Minibinder variants against superoxide dismutase [Cu-Zn]

The target is superoxide dismutase [Cu-Zn] from the PVC group.

Target sequence: MLKLQNKYLSFITIAFLSAQLAFTAESAVAEAKNVKSAKSVLHATKGNNVSGTVTFTAVEGGVHIVADLEGLTPGDHGFHIHEFGDCSAADGSSAGGHYNPTKKKHGGPDSPERHVGDFGNITADAEGKAHYDRVDHVIELNGVYSIVGHSVVIHAKADDLVSQPTGDSGARVACGVIEAE

Starting binder sequence: QLTPEQQELLALAKKFAAMANASSRERREVFREFYEKAKEVFAGRPYDELTPDEKAIMPAMLDPAQ

A model of the two together, with the target as the first chain:
Amino acid sequence: MLKLQNKYLSFITIAFLSAQLAFTAESAVAEAKNVKSAKSVLHATKGNNVSGTVTFTAVEGGVHIVADLEGLTPGDHGFHIHEFGDCSAADGSSAGGHYNPTKKKHGGPDSPERHVGDFGNITADAEGKAHYDRVDHVIELNGVYSIVGHSVVIHAKADDLVSQPTGDSGARVACGVIEAE
Amino acid sequence: QLTPEQQELLALAKKFAAMANASSRERREVFREFYEKAKEVFAGRPYDELTPDEKAIMPAMLDPAQ
Repeated sequence: MLKLQNKYLSFITIAFLSAQLAFTAESAVAEAKNVKSAKSVLHATKGNNVSGTVTFTAVEGGVHIVADLEGLTPGDHGFHIHEFGDCSAADGSSAGGHYNPTKKKHGGPDSPERHVGDFGNITADAEGKAHYDRVDHVIELNGVYSIVGHSVVIHAKADDLVSQPTGDSGARVACGVIEAE
Repeated sequence: QLTPEQQELLALAKKFAAMANASSRERREVFREFYEKAKEVFAGRPYDELTPDEKAIMPAMLDPAQ
């Protein structure tokens, strides 16, 4: 009797049920509301030590993004929202690609051609601490393009703001699901 | 030459690519099926440990919408 086959059958059944329940709850949150703030608590992917938080707050004209991270190598790191709110994979691959419901090309955060999730770079100092503070005019906390229930991913390398589809940002070093507060 | 298991994985990648206009919920279900199959086929090895032929299968699924 192959224990691996039994695990796959049980896991697949549980995963489908869990995904349906999670999606239902995620959709209910997006549909129910007037979400005014959301938060992502970032945890390191395998082999990394990155941690921190990203907060999203509704303000006039957009969403205020504040991130505070530590454990990054000095310099620029790609900073994006990814399509799936699933940080269970050790390398962050479970999060899927960039959140792109509008089906545009990758770009910088101020480009008219950008993914909804394209925040450009967060910059770490010599001690590996990074702070990001920007009001974004594309993302939303409510409606069909809401970021709630998706994920934040921090990348190993800088986003070059032009390469398709990811800005050549490299491996994923931190991941966190975006939850309404 | 793809093994039979790699051919199954490629078929899942094509299924996911055909869903470019489906909802994120529907795409997540197929993406998760691909991801779990990939773990089995590549014995849980991380992406940077894959051969170039193995990586050629994986890029088709990593970010088909990006």

All structures and binding effects described here are computed predictions rather than laboratory measurements.

Trial 1 substitutes R to I at position 25, R to H at position 27 and F to W at position 31 in the binder's second helix — predicted call: worse. Neither this variant nor the starting design has a reliable placement on the target, so contacts cannot explain the result. The start remains the baseline, the best design so far, on which each trial builds.

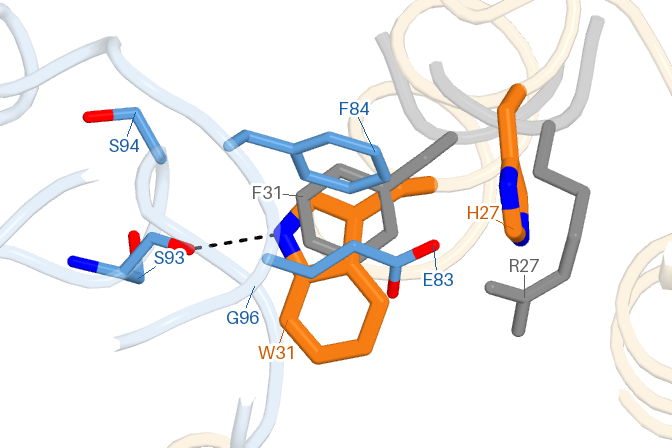
Binder F31 to W and R27 to H, with old side chains gray, new ones orange and target E83, F84, S93, S94 and G96 blue. Dashes in these pictures mark polar contacts in a single prediction; a bond that most other predictions lack is treated as absent in the text.

In trial 2, R to Y at position 25 with E to W at position 36 is predicted to reduce binding. Two charged helix residues become aromatic, and the binding mode stays uncertain.

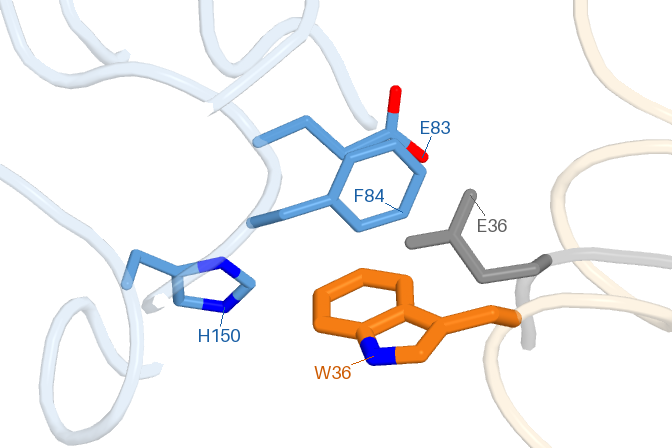
Binder E36 to W near target E83, F84 and H150, with the old binder overlaid on the new pose.

For trial 3, L to Y at position 62, the modelled interface binds about the same. This loop substitution leaves the placement unresolved and is not kept.

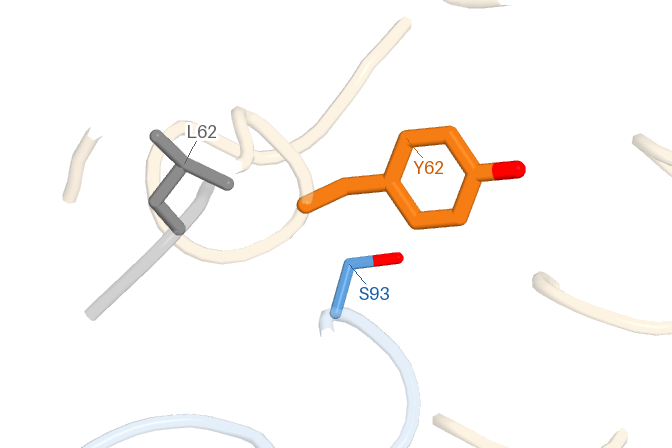
Binder L62 to Y beside target S93.

Trial 4 substitutes R to K at positions 27 and 28 — predicted call: worse. Both helix positions stay positive, which suggests that charge alone is not the issue, though there are no dependable contacts to check.

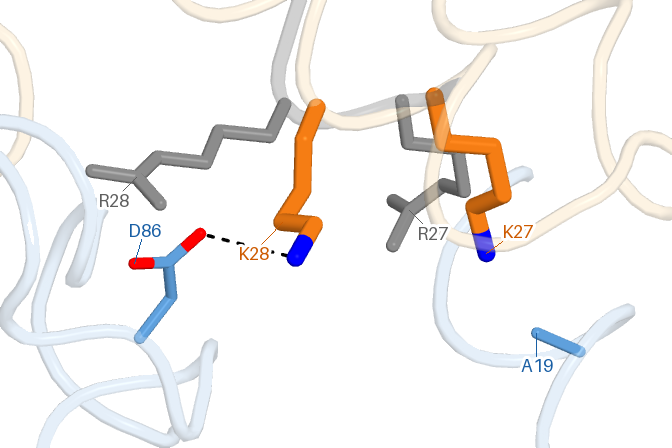
Binder R27 and R28 to K with target A19 and D86, the old binder overlaid on the new pose.

In trial 5, combining R to P at position 28, E to D at position 36 and D to A at position 63 reduces predicted binding. Proline may disturb the second helix, but its effect is not isolated and the pose is uncertain.

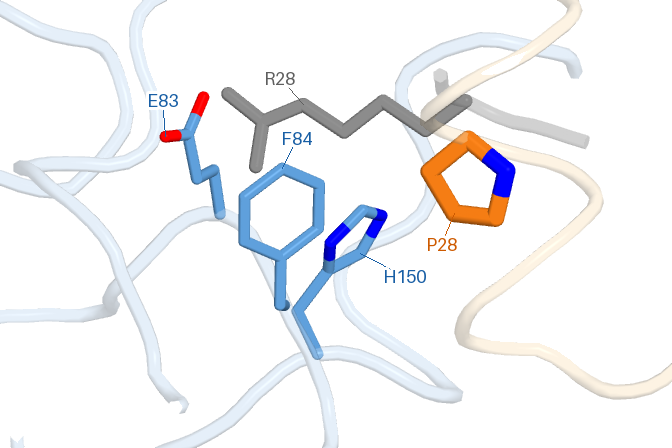
Binder R28 to P with target E83, F84 and H150, the old binder overlaid on the new pose.

For trial 6, S to T at position 24 and R to D at position 28, the interface is expected to bind worse. The second helix gains a branched side chain and a charge reversal, with no trustworthy pose to show which matters.

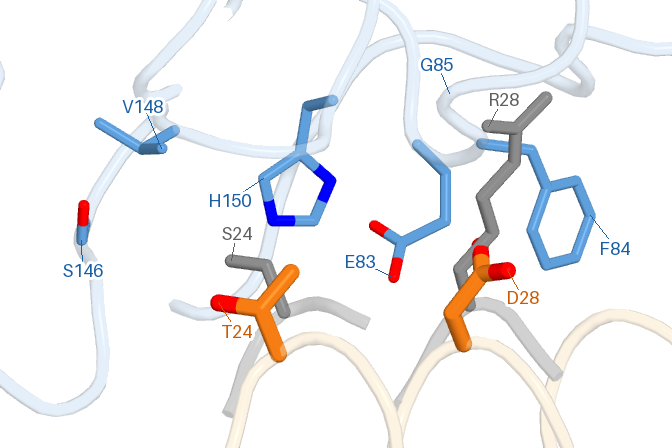
Binder R28 to D and S24 to T around target E83, F84 and H150, the old binder overlaid on the new pose.

Trial 7 substitutes R to F at position 25 — predicted call: no real difference. An aromatic ring at this helix position does not settle the binder on the target, and the start is still the baseline.

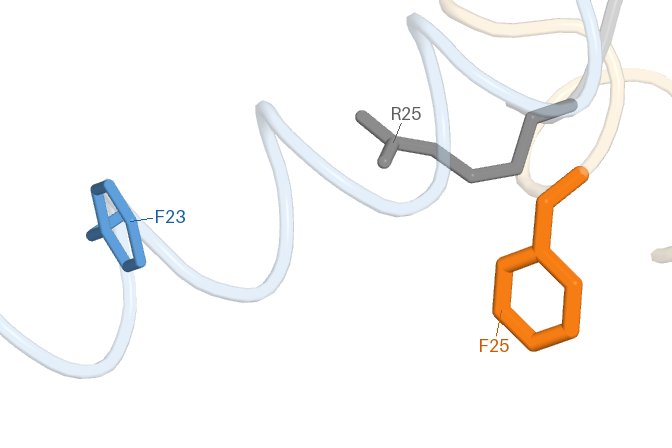
Binder R25 to F with target F23.

In trial 8, R to Y at position 28 with A to P at position 43 boosts predicted binding. The binder now takes a well-defined pose, in which its Y28 lies against target F84 and D86 and hydrogen-bonds to D86. Tyrosine plausibly suits this patch by offering a ring to the phenylalanine and a hydroxyl to the carboxylate. Binder P43, in a loop, makes no lasting target contact but could help indirectly. Both substitutions enter the baseline.

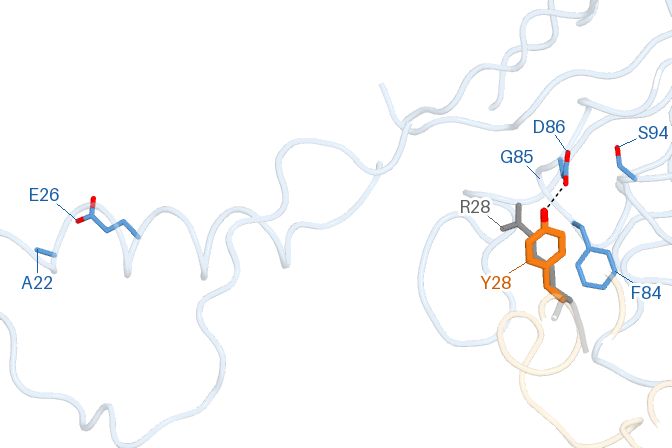
Binder R28 to Y among target F84, G85, D86 and S94.

For trial 9, D to G at position 63 and Q to E at position 66, the computed interface binds worse. In the baseline's C-terminal loop, D63 grazes target R172, while Q66 rests on target P165 and T166 and hydrogen-bonds to R172 through its backbone. The variant loses its reliable placement, perhaps through added flexibility or the relocated negative charge.

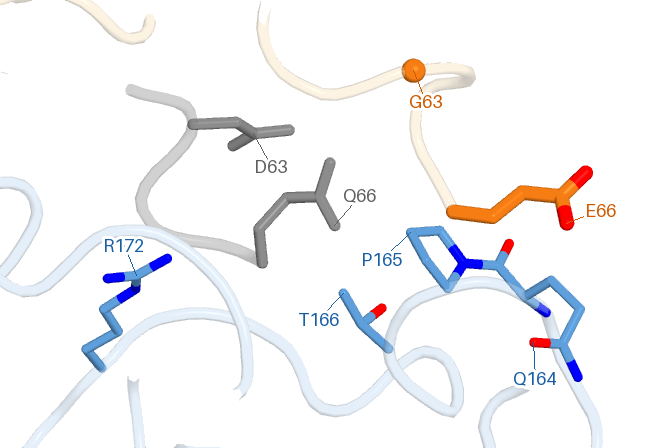
Binder Q66 to E and D63 to G near target P165, T166 and R172, with the variant overlaid on the earlier pose.

Trial 10 substitutes A to E at position 20, M to G at position 61 and A to N at position 65, all in loops — predicted call: far better. Binder M61 only brushes target S93 and G96, whereas G61 makes a backbone hydrogen bond to target R172. Binder position 20 stays marginal to target K103, and position 65 trades packing on target G170 for light contact with G170 and A171. The pose shifts, bringing binder S24 against target E83. Glycine may let the loop turn toward R172, but the three substitutions are not separated, and all are carried forward.

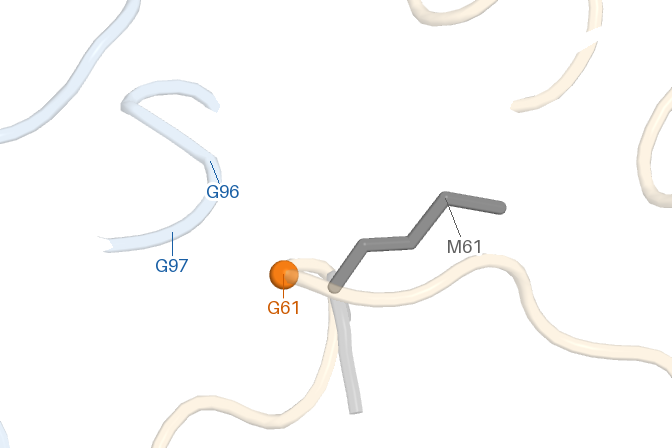
Binder M61 to G near target G96 and G97.

In trial 11, L to Y at position 62 boosts predicted binding and joins the baseline. Either side chain only skims target S93, so local contacts do not explain the gain, although the pose shifts. The same substitution is neutral in trial 3, which shows that its value depends on the rest of the binder.

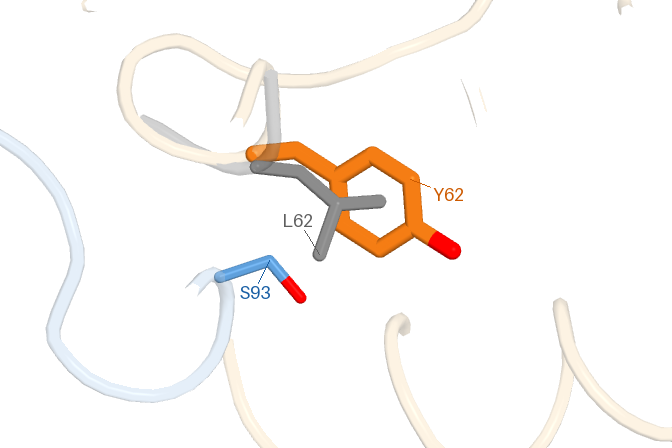
Binder L62 to Y next to target S93.

For trial 12, F to Y at position 31, V to S at position 41 and Y to E at position 62, the modelled interface binds far worse. Binder Y31 keeps the phenylalanine's packing against target F84, S94 and G96 and adds a hydrogen bond to the S93 backbone. Binder position 41 stays off the interface, and E62 loses the light touch on target S93. As the pose moves, binder D63 and Q66 lose their backbone bonds to target R172, a likely part of the cost.

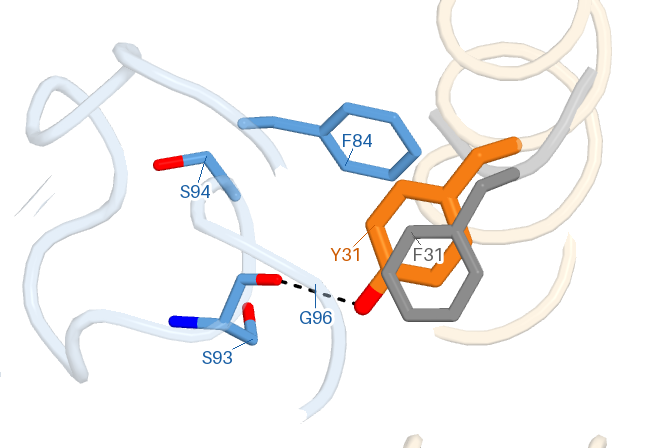
Binder F31 to Y with target F84, S93, S94 and G96, the old binder overlaid on the new pose.

Trial 13 substitutes N to H at position 21 and S to M at position 24 — predicted call: far worse. The hydrogen bonds from binder N21 to target K103 and from binder S24 to target E83 disappear, and M24 lies against target F84 and H150 instead. Binder Y62 and N65 gain contacts, but G61 and P64 lose their bonds to target R172, and P64 leaves target D91. The new contacts apparently cannot replace the polar network.

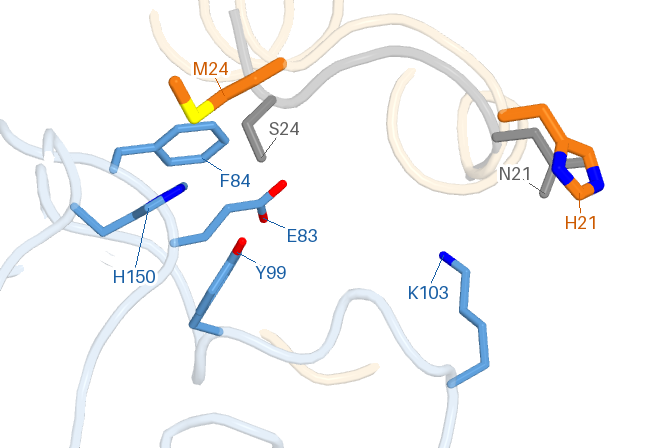
Binder S24 to M and N21 to H with target E83, F84, K103 and H150.

In trial 14, combining F to W at position 31, R to H at position 32 and Q to V at position 66 leaves predicted binding about the same. Binder W31 covers the same patch as F31 and adds a hydrogen bond to the target's S94 backbone, while H32 gives up the salt bridge to target D86. Binder V66 loses target P165 but keeps T166 and the backbone bond to R172. Gains and losses may cancel, and the baseline stands.

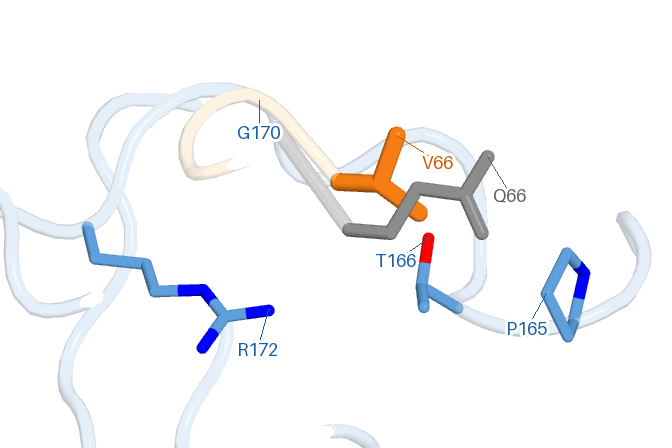
Binder Q66 to V with target P165, T166, G170 and R172.

For trial 15, Q to M at position 1, F to Y at position 31 and F to L at position 34, the interface is expected to bind worse. Binder Y31 again keeps its packing and bonds to the target's S93 backbone, while positions 1 and 34 have no stable target contact before or after. The contacts do not explain the loss; burying a hydroxyl or altering the binder's own packing could be responsible.

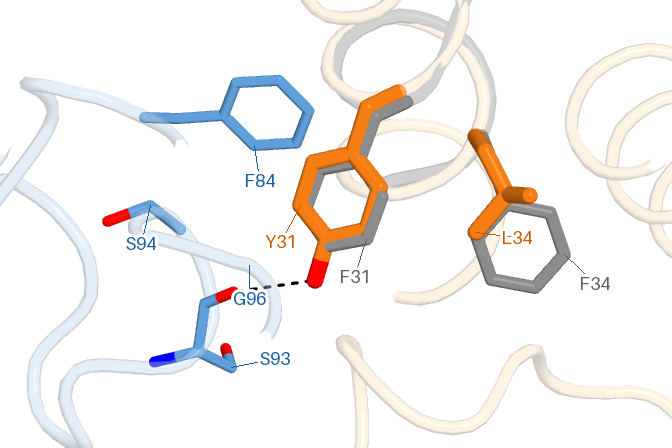
Binder F31 to Y and F34 to L with target F84, S93, S94 and G96.

Trial 16 substitutes S to A at position 24, D to S at position 63 and Q to S at position 66 — predicted call: far worse. Binder A24 loses the hydrogen bond and packing with target E83 and only grazes F84. Binder S63 keeps its backbone bond to target R172, but S66 retains only target T166, losing P165 and R172. These losses seem to outweigh a new hydrogen bond from binder Y35 to target S93.

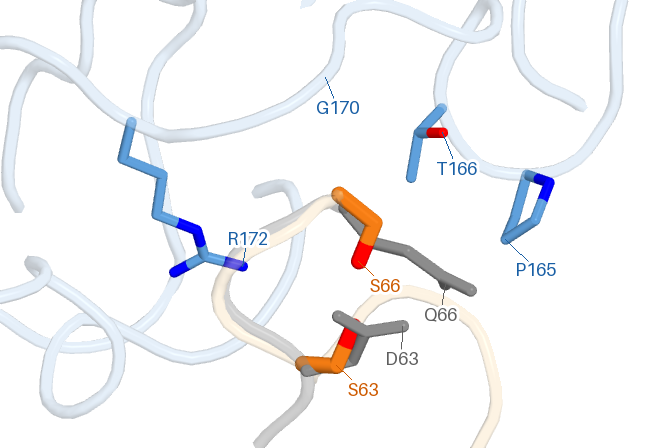
Binder Q66 and D63 to S with target P165, T166, G170 and R172.

In trial 17, combining Y to G at position 28, F to I at position 31 and P to K at position 64 greatly reduces predicted binding. In the baseline, both rings sit against target F84, while P64 rests on target D91 and bonds backbone to backbone with R172. The variant has no dependable pose, probably because helix and loop anchors are altered together.

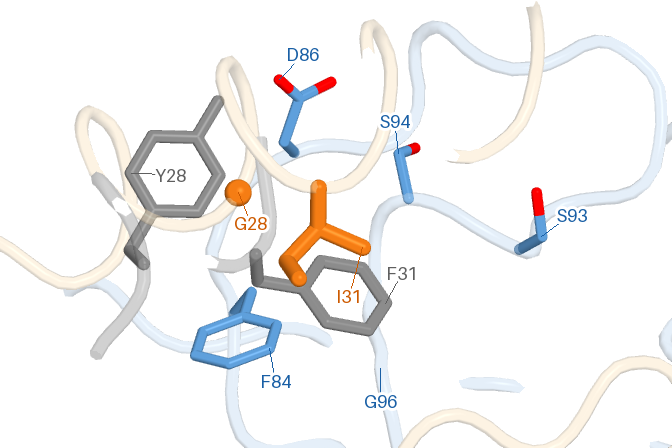
Binder F31 to I and Y28 to G with target F84, D86, S94 and G96.

The best design overall is that of trial 11, predicted to bind far better than the start. It carries E20, Y28, P43, G61, Y62 and N65.

Final binder sequence: QLTPEQQELLALAKKFAAMENASSRERYEVFREFYEKAKEVFPGRPYDELTPDEKAIMPAGYDPNQ

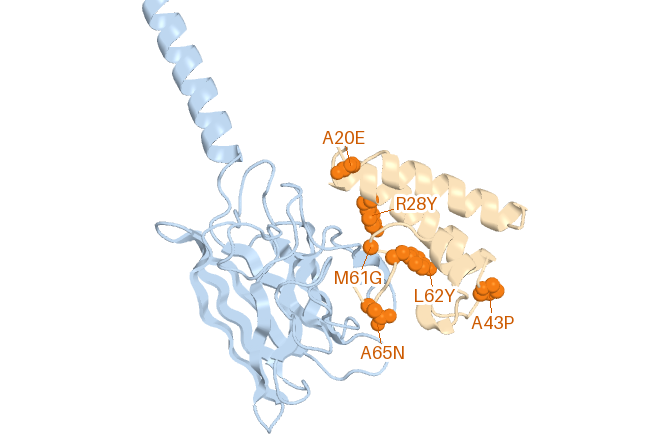
The final complex, with the target pale blue, the binder pale orange and side chains that differ from the start as orange spheres.

The predictions favor an aromatic cluster around target F84, supplied by binder F16, Y28 and F31, with Y28 also hydrogen-bonding to target D86 and Y35 resting on target A89. Polar partners surround it: binder R27 and R32 form salt bridges with target E83 and D86 respectively, the small hydroxyl side chain of binder S24 meets E83, and binder N21 bonds to target K103.

They also favor a C-terminal loop that presents its backbone to target R172 through binder G61, D63, P64 and Q66, with P64 against target D91 and Q66 against target P165 and T166. Tyrosine at binder position 62 helps once this arrangement is present.

Judging mostly from combined substitutions, the predictions disfavor replacing binder S24, removing the rings at positions 28 and 31, or disturbing the loop's hold on target R172. An extra hydrogen bond from position 31 comes with no predicted gain in any combination tried.